# Antibody swaps against a Pseudomonas DUF1652 protein

The target was a DUF1652 domain-containing protein from Pseudomonas, possibly one domain of it. Its site spanned helices, neighboring strands and a loop, mixing charged and nonpolar side chains.

Target sequence: MTVNTYQAAEEAVKTLEKSFAPLRCVAEVWDYGERIRFRIFDGDDEPLLTVEEIVRKRFSQPAELQAVISTARARLRELGNVLDERSD

Starting antibody Fv: VH: EVQLVESGGGLVQPGGSLRLSCAASGFTLSDHRMHWVRQAPGKGLEWVASIHADYGSTSYADSVKGRFTISADTSKNTAYLQMNSLRAEDTAVYYCARDDLDLKPYDVLAYWGQGTLVTVSS VL: DIQMTQSPSSLSASVGDRVTITCRASQSIYKALAWYQQKPGKAPKLLIYSADNLVSGVPSRFSGSRSGTDFTLTISSLQPEDFATYYCQQSYDDPETFGQGTKVEIK

The two are predicted to dock like this:
Amino acid sequence: MTVNTYQAAEEAVKTLEKSFAPLRCVAEVWDYGERIRFRIFDGDDEPLLTVEEIVRKRFSQPAELQAVISTARARLRELGNVLDERSD
Amino acid sequence: EVQLVESGGGLVQPGGSLRLSCAASGFTLSDHRMHWVRQAPGKGLEWVASIHADYGSTSYADSVKGRFTISADTSKNTAYLQMNSLRAEDTAVYYCARDDLDLKPYDVLAYWGQGTLVTVSS
Amino acid sequence: DIQMTQSPSSLSASVGDRVTITCRASQSIYKALAWYQQKPGKAPKLLIYSADNLVSGVPSRFSGSRSGTDFTLTISSLQPEDFATYYCQQSYDDPETFGQGTKVEIK
């Protein structure tokens, strides 16, 4: 019953920011909780990958969020980055 | 060039099974969400299922849940639709389709195969 | 499930006519709407994404717009190759759903 339209977005941000270690990820909520954007940086704080908009369908369902993360991780590996393993 | 080629359609009796294949070329399947969309003869489009090829997250239309299974084999660059417990209303041309990561932020069906016909009849 | 109500179901028009097709969503879908063109015996072709963005290579006579949950595809000057069936599709929430289609026929 107490479903905060912002709550899923805030939870997704926390998940995203942990998902690309050792690279730094910064994620933010916008559009009243309907959208997220995130950016991943190299060790020189240069952006490696920017995902401009993730909509509620993608970030509010755990399996969909993991698909977003998986795609972004694959792109980072194609760019030559080594990422820590994830359990999921 | 992106190409999607469906195969595996045919005539099957009610209660039977078929597996459709969607062979992809010109891109790496693993980065993409693949979809199946069907169209009964003379009717409109009906979305059936989707899968993220690498992670394996799936989604299904209510009309096929529990009977159809979408899957992907990235080593073969191929998506599949396993169709069980087929019914006459499943008769349709089945298309596979791919998203386009540049047409953000919503999923769209940017690339389509030619379709394969499934006929479910006694 | 989100229902997409497309209208009209068919129309007759002449070359050069302005054609307008509408879809209404049963709830807010933000801009998560695409338009497709389908000719007989062929797979659909994506025309418009995110309600109003024209796909590269699609003629500029095609345009999309949104007002709340009402979405419109406009063909400003109908050409012979535009006689086809048009579908809207929402992708805001699963299951993704199509409108019933609009057949555009030569008058």

Residues were numbered sequentially along each chain. All structures, and the effect of every swap, were computed rather than measured. Each candidate was built on the current lead, initially the starting Fv.

## The charged patch and the helix face

The complex bearing heavy-chain p.Arg33Pro + light-chain p.Asp93Asn was predicted to be looser than with the current lead. Heavy-chain Arg33 had formed a salt bridge with target Glu64, despite lying near target Arg58, while light-chain Asp93 only grazed target Lys57. No reliable pose emerged. Proline could not supply that bridge, though neither swap was isolated.

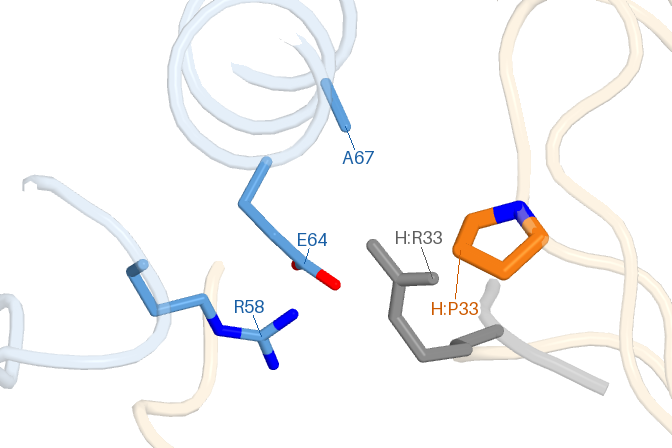
Heavy-chain p.Arg33Pro near target Arg58, Glu64 and Ala67, with the old side chain gray, the new orange and the target blue. The close-ups each come from a single predicted structure, whose polar contacts are dashed; the text counts only contacts that most of the models share.

The heavy-chain p.Tyr55Leu + p.Val108Tyr candidate was predicted to bind less tightly than the current lead. Heavy-chain Tyr55 had rested on target Gln66, Ala67 and Ser70, while heavy-chain Val108 had no lasting contact. The placement was uncertain, leaving the cause open.

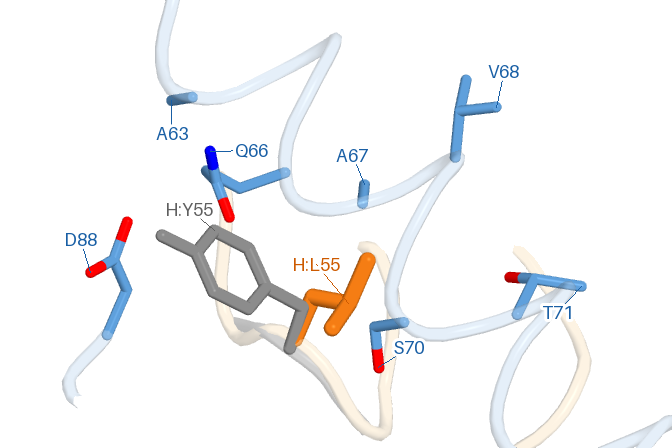
Heavy-chain p.Tyr55Leu overlaid near target Gln66, Ala67 and Ser70.

Relative to the current lead, heavy-chain p.Tyr55Lys + p.Ser57Ile made the modelled interaction neither stronger nor weaker. These swaps replaced the ring on the helix and a serine touching target Ala63. Without a dependable pose, the tie went unexplained, and the lead stayed.

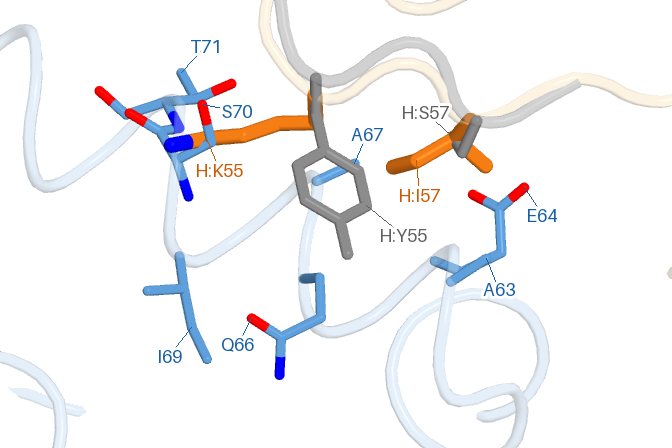
Heavy-chain p.Tyr55Lys + p.Ser57Ile overlaid near target Ala63, Glu64, Gln66 and Ala67.

Carrying light-chain p.Asp94Glu, the computed complex appeared less stable than the current lead. This CDR-L3 aspartate had paired with target Lys57 close to target Glu64. Glutamate kept the charge, but its extra length may have upset the spacing; the pose was too uncertain to tell.

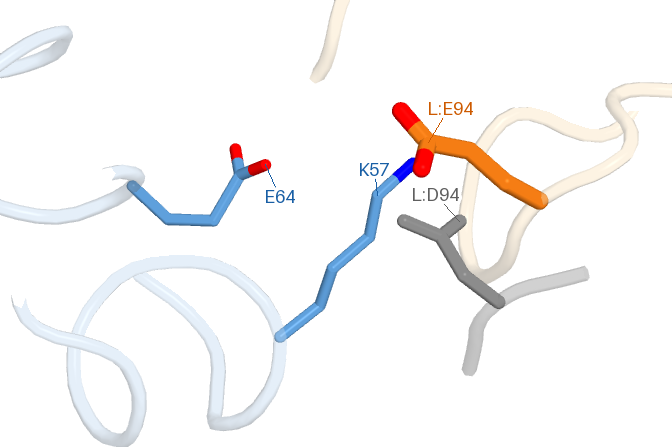
Light-chain p.Asp94Glu near target Lys57 and Glu64.

For heavy-chain p.Tyr55Phe, predicted binding showed a gain, making it the current lead. The ring still lay against target Gln66, Ala67 and Ser70, suggesting the hydroxyl was dispensable. Heavy-chain Ser57 gained a hydrogen bond to target Glu64, and heavy-chain Tyr106 switched its hydrogen bond from target Arg35 to Glu53.

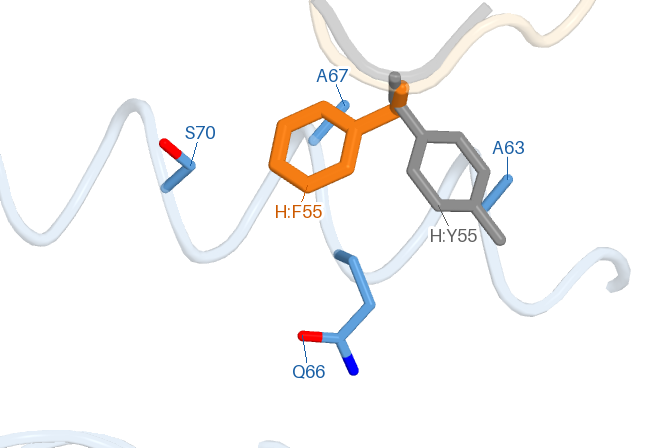
Heavy-chain p.Tyr55Phe beside target Ala63, Gln66, Ala67 and Ser70.

## The light-chain loops and CDR-H3

The complex bearing light-chain p.Ala32Tyr + p.Glu96Tyr was predicted to be much looser than with the current lead. Light-chain Ala32 had made no regular contact, whereas light-chain Glu96 had formed a salt bridge with target Lys57. Removing that charge was a plausible cause, although no trustworthy pose was available.

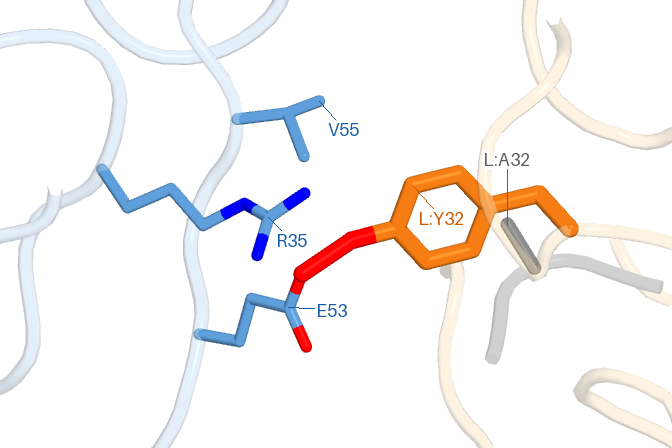
Light-chain p.Ala32Tyr near target Arg35, Glu53 and Val55.

The heavy-chain p.Ser57Ile + p.Asp102Leu candidate was expected to bind less tightly than the current lead. The isoleucine touched target Ala63 and Glu64 but gave up serine's hydrogen bond. The leucine reached target Thr71, Ala72 and Arg75, where aspartate had only brushed Arg75. The binder shifted, and light-chain Tyr30 lost its hydrogen bond to target Asp31, possibly offsetting the added packing.

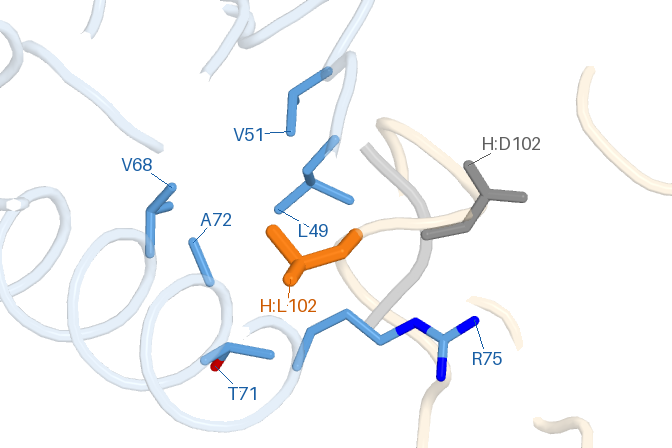
Heavy-chain p.Asp102Leu near target Thr71, Ala72 and Arg75.

Relative to the current lead, heavy-chain p.Leu101Pro + light-chain p.Tyr30Leu weakened the predicted interaction. Heavy-chain Leu101 had made a backbone hydrogen bond to target Arg75, and light-chain Tyr30 had engaged target Asp31 and Arg35. Proline constrains the backbone and leucine lacks a hydroxyl, so either could have mattered. The pose remained unresolved.

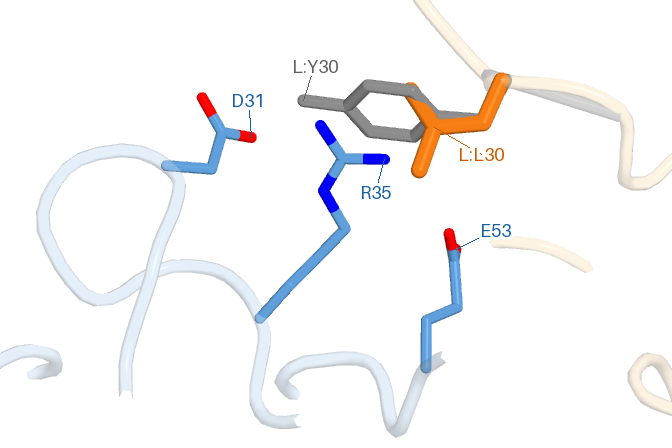
Light-chain p.Tyr30Leu overlaid near target Asp31, Arg35 and Glu53.

Carrying heavy-chain p.Leu103Glu, the modelled complex appeared less stable than the current lead. This CDR-H3 leucine had leaned on target Leu49. A carboxylate probably suited that oily neighbor poorly, though no firm placement confirmed it.

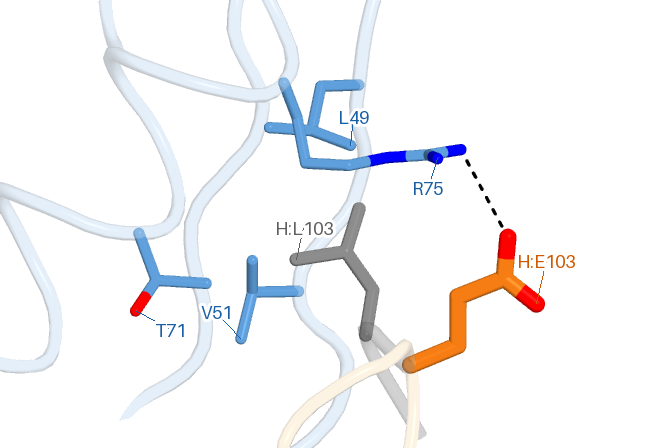
Heavy-chain p.Leu103Glu near target Leu49, Val51, Thr71 and Arg75.

For heavy-chain p.Asp102Leu alone, predicted binding showed a loss against the current lead. Aspartate's faint contact with target Arg75 gave way to packing on target Thr71. In this setting, the new contact may not have repaid the loss of an acid near arginine.

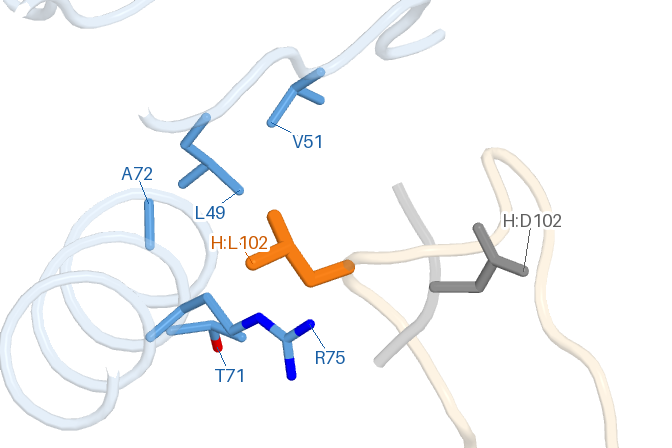
Heavy-chain p.Asp102Leu near target Leu49, Thr71 and Arg75.

## CDR-H2 and the strand edge

The complex bearing heavy-chain p.Phe55Ala + light-chain p.Ala32Tyr was predicted to be much tighter, and became the current lead. The alanine kept target Gln66 and Ala67 but released Ser70. The tyrosine, previously an idle alanine, hydrogen-bonded to target Arg35 and Glu53 and lay against both and Val55. As the binder shifted, heavy-chain Asp31 gained a hydrogen bond involving backbone with target Thr71, and heavy-chain His52 bonded to the backbone of target Ala67. Neither swap could claim sole credit, but the earlier setback with this tyrosine now pointed more toward losing light-chain Glu96.

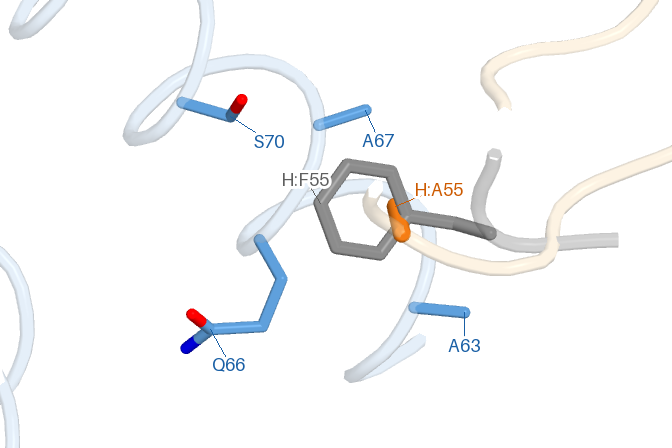
Heavy-chain p.Phe55Ala beside target Ala63, Gln66, Ala67 and Ser70.

The heavy-chain p.Ala55Leu + p.Asp107Phe candidate was predicted to bind far less tightly than the current lead. Heavy-chain Ala55 had touched target Gln66 and Ala67, and heavy-chain Asp107 had bridged target Lys57 and Arg58. Phenylalanine could replace neither salt bridge, a likely cost, but the paired swaps and unsettled pose prevented firm attribution.

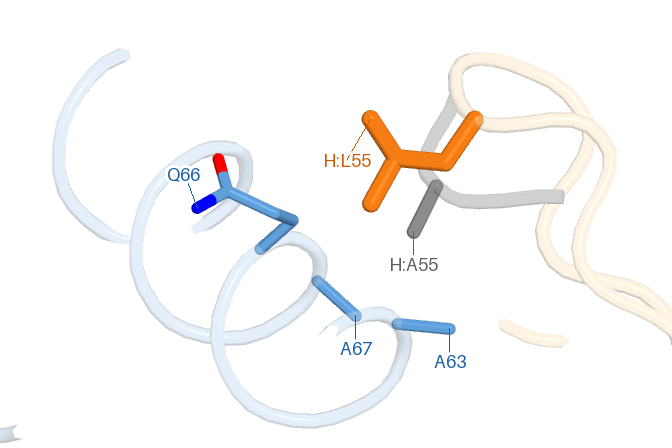
Heavy-chain p.Ala55Leu near target Ala63, Gln66 and Ala67.

Relative to the current lead, heavy-chain p.Ser57Met + light-chain p.Tyr32Asn made the computed interaction weaker. Methionine traded serine's hydrogen bond to target Glu64 for packing there and on Ala63. Asparagine still bonded to target Arg35, but lost the ring's packing and its bond to Glu53. Either loss could have contributed.

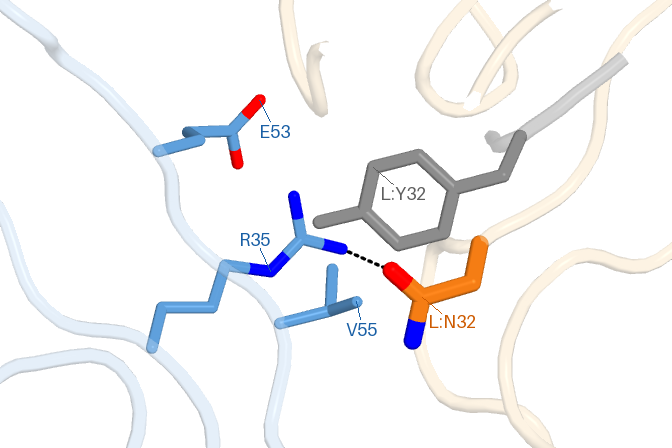
Light-chain p.Tyr32Asn near target Arg35, Glu53 and Val55.

## The nonpolar patch and CDR-H1

Carrying heavy-chain p.Leu101Ile + p.Asp102Leu, the modelled complex appeared more stable, and this candidate became the current lead. Heavy-chain Ile101 kept target Val51, Thr71 and Ala72, while heavy-chain Leu102 took over contact with target Leu49, giving up aspartate's salt bridge to target Arg75. The two may have shared this nonpolar patch more comfortably. Since p.Asp102Leu had fared worse before, its value seemingly depended on its neighbor or the shifted pose.

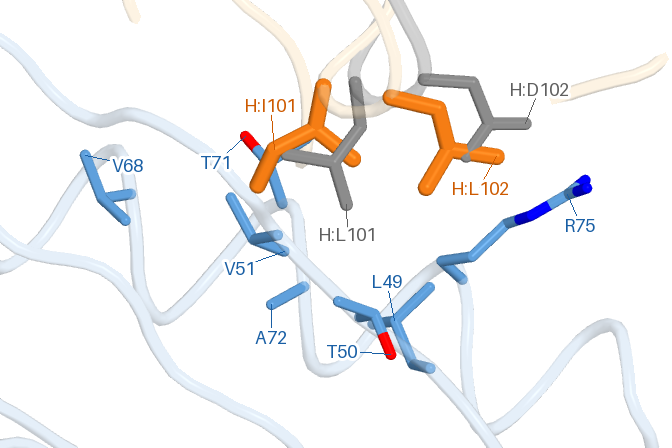
Heavy-chain p.Leu101Ile + p.Asp102Leu near target Leu49, Val51, Thr71, Ala72 and Arg75.

For heavy-chain p.Arg33Phe + p.Ser57Ile, predicted binding showed a loss against the current lead. Phenylalanine lay against target Arg58 and Ala67, ending arginine's like-charge encounter with Arg58 but also its salt bridge to Glu64. Isoleucine covered target Ala63 and Glu64, which serine had hardly reached. The packing apparently did not replace the bridge.

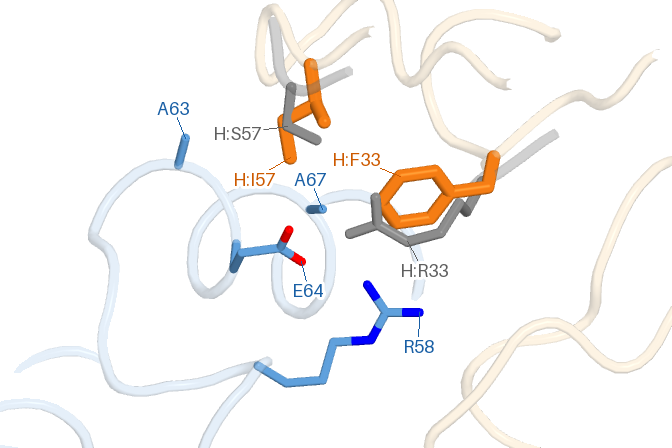
Heavy-chain p.Arg33Phe + p.Ser57Ile near target Arg58, Ala63, Glu64 and Ala67.

The complex bearing heavy-chain p.Arg33Phe alone was predicted to be much looser than with the current lead. The ring again met target Arg58 and Ala67 without bridging Glu64. This suggested that the bridge outweighed the nearby repulsion, and that heavy-chain Ile57 had cushioned its loss.

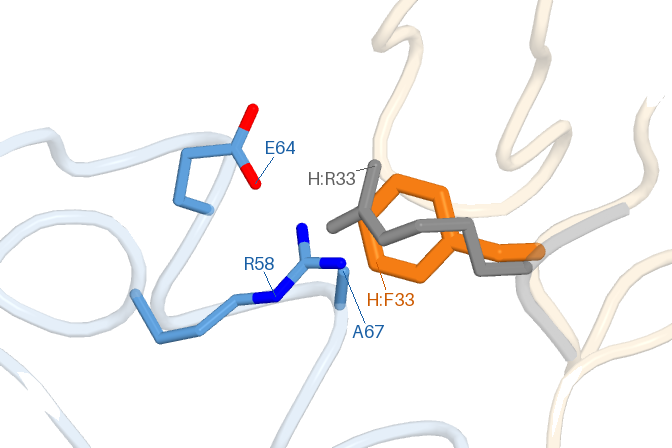
Heavy-chain p.Arg33Phe near target Arg58, Glu64 and Ala67.

## The whole interface

The best design carried heavy-chain p.Tyr55Ala + p.Leu101Ile + p.Asp102Leu and light-chain p.Ala32Tyr. It was predicted to bind far better than the start, with a confidently modelled interface.

Final Fv: VH: EVQLVESGGGLVQPGGSLRLSCAASGFTLSDHRMHWVRQAPGKGLEWVASIHADAGSTSYADSVKGRFTISADTSKNTAYLQMNSLRAEDTAVYYCARDDILLKPYDVLAYWGQGTLVTVSS VL: DIQMTQSPSSLSASVGDRVTITCRASQSIYKYLAWYQQKPGKAPKLLIYSADNLVSGVPSRFSGSRSGTDFTLTISSLQPEDFATYYCQQSYDDPETFGQGTKVEIK

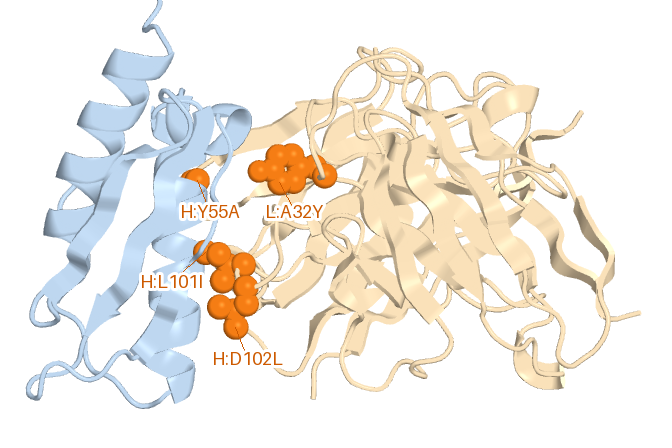
The final complex, with the target pale blue, the binder pale orange and side chains differing from the start as orange spheres.

The predictions favored matched charges: heavy-chain Arg33 for target Glu64, heavy-chain Asp107 for target Lys57 and Arg58, and light-chain Asp94 for target Lys57. Light-chain Glu96 also seemed worth keeping.

Around these, they favored light-chain Tyr32 across target Arg35, Glu53 and Val55, together with a small heavy-chain residue 55. Nonpolar heavy-chain Ile101 and Leu102, as a pair, suited target Leu49, Val51, Thr71 and Ala72. Heavy-chain Asp31, His52 and Asp54 supplied hydrogen bonds along the helix, while heavy-chain Tyr106 covered target Ile54, Arg58 and Val68.

They disfavored replacing the charged partners of target Lys57, Arg58 and Glu64 with rings, lengthening light-chain Asp94, and putting an acid at heavy-chain position 103. Candidates with proline at heavy-chain position 33 or 101 also fared worse, though each carried a second swap.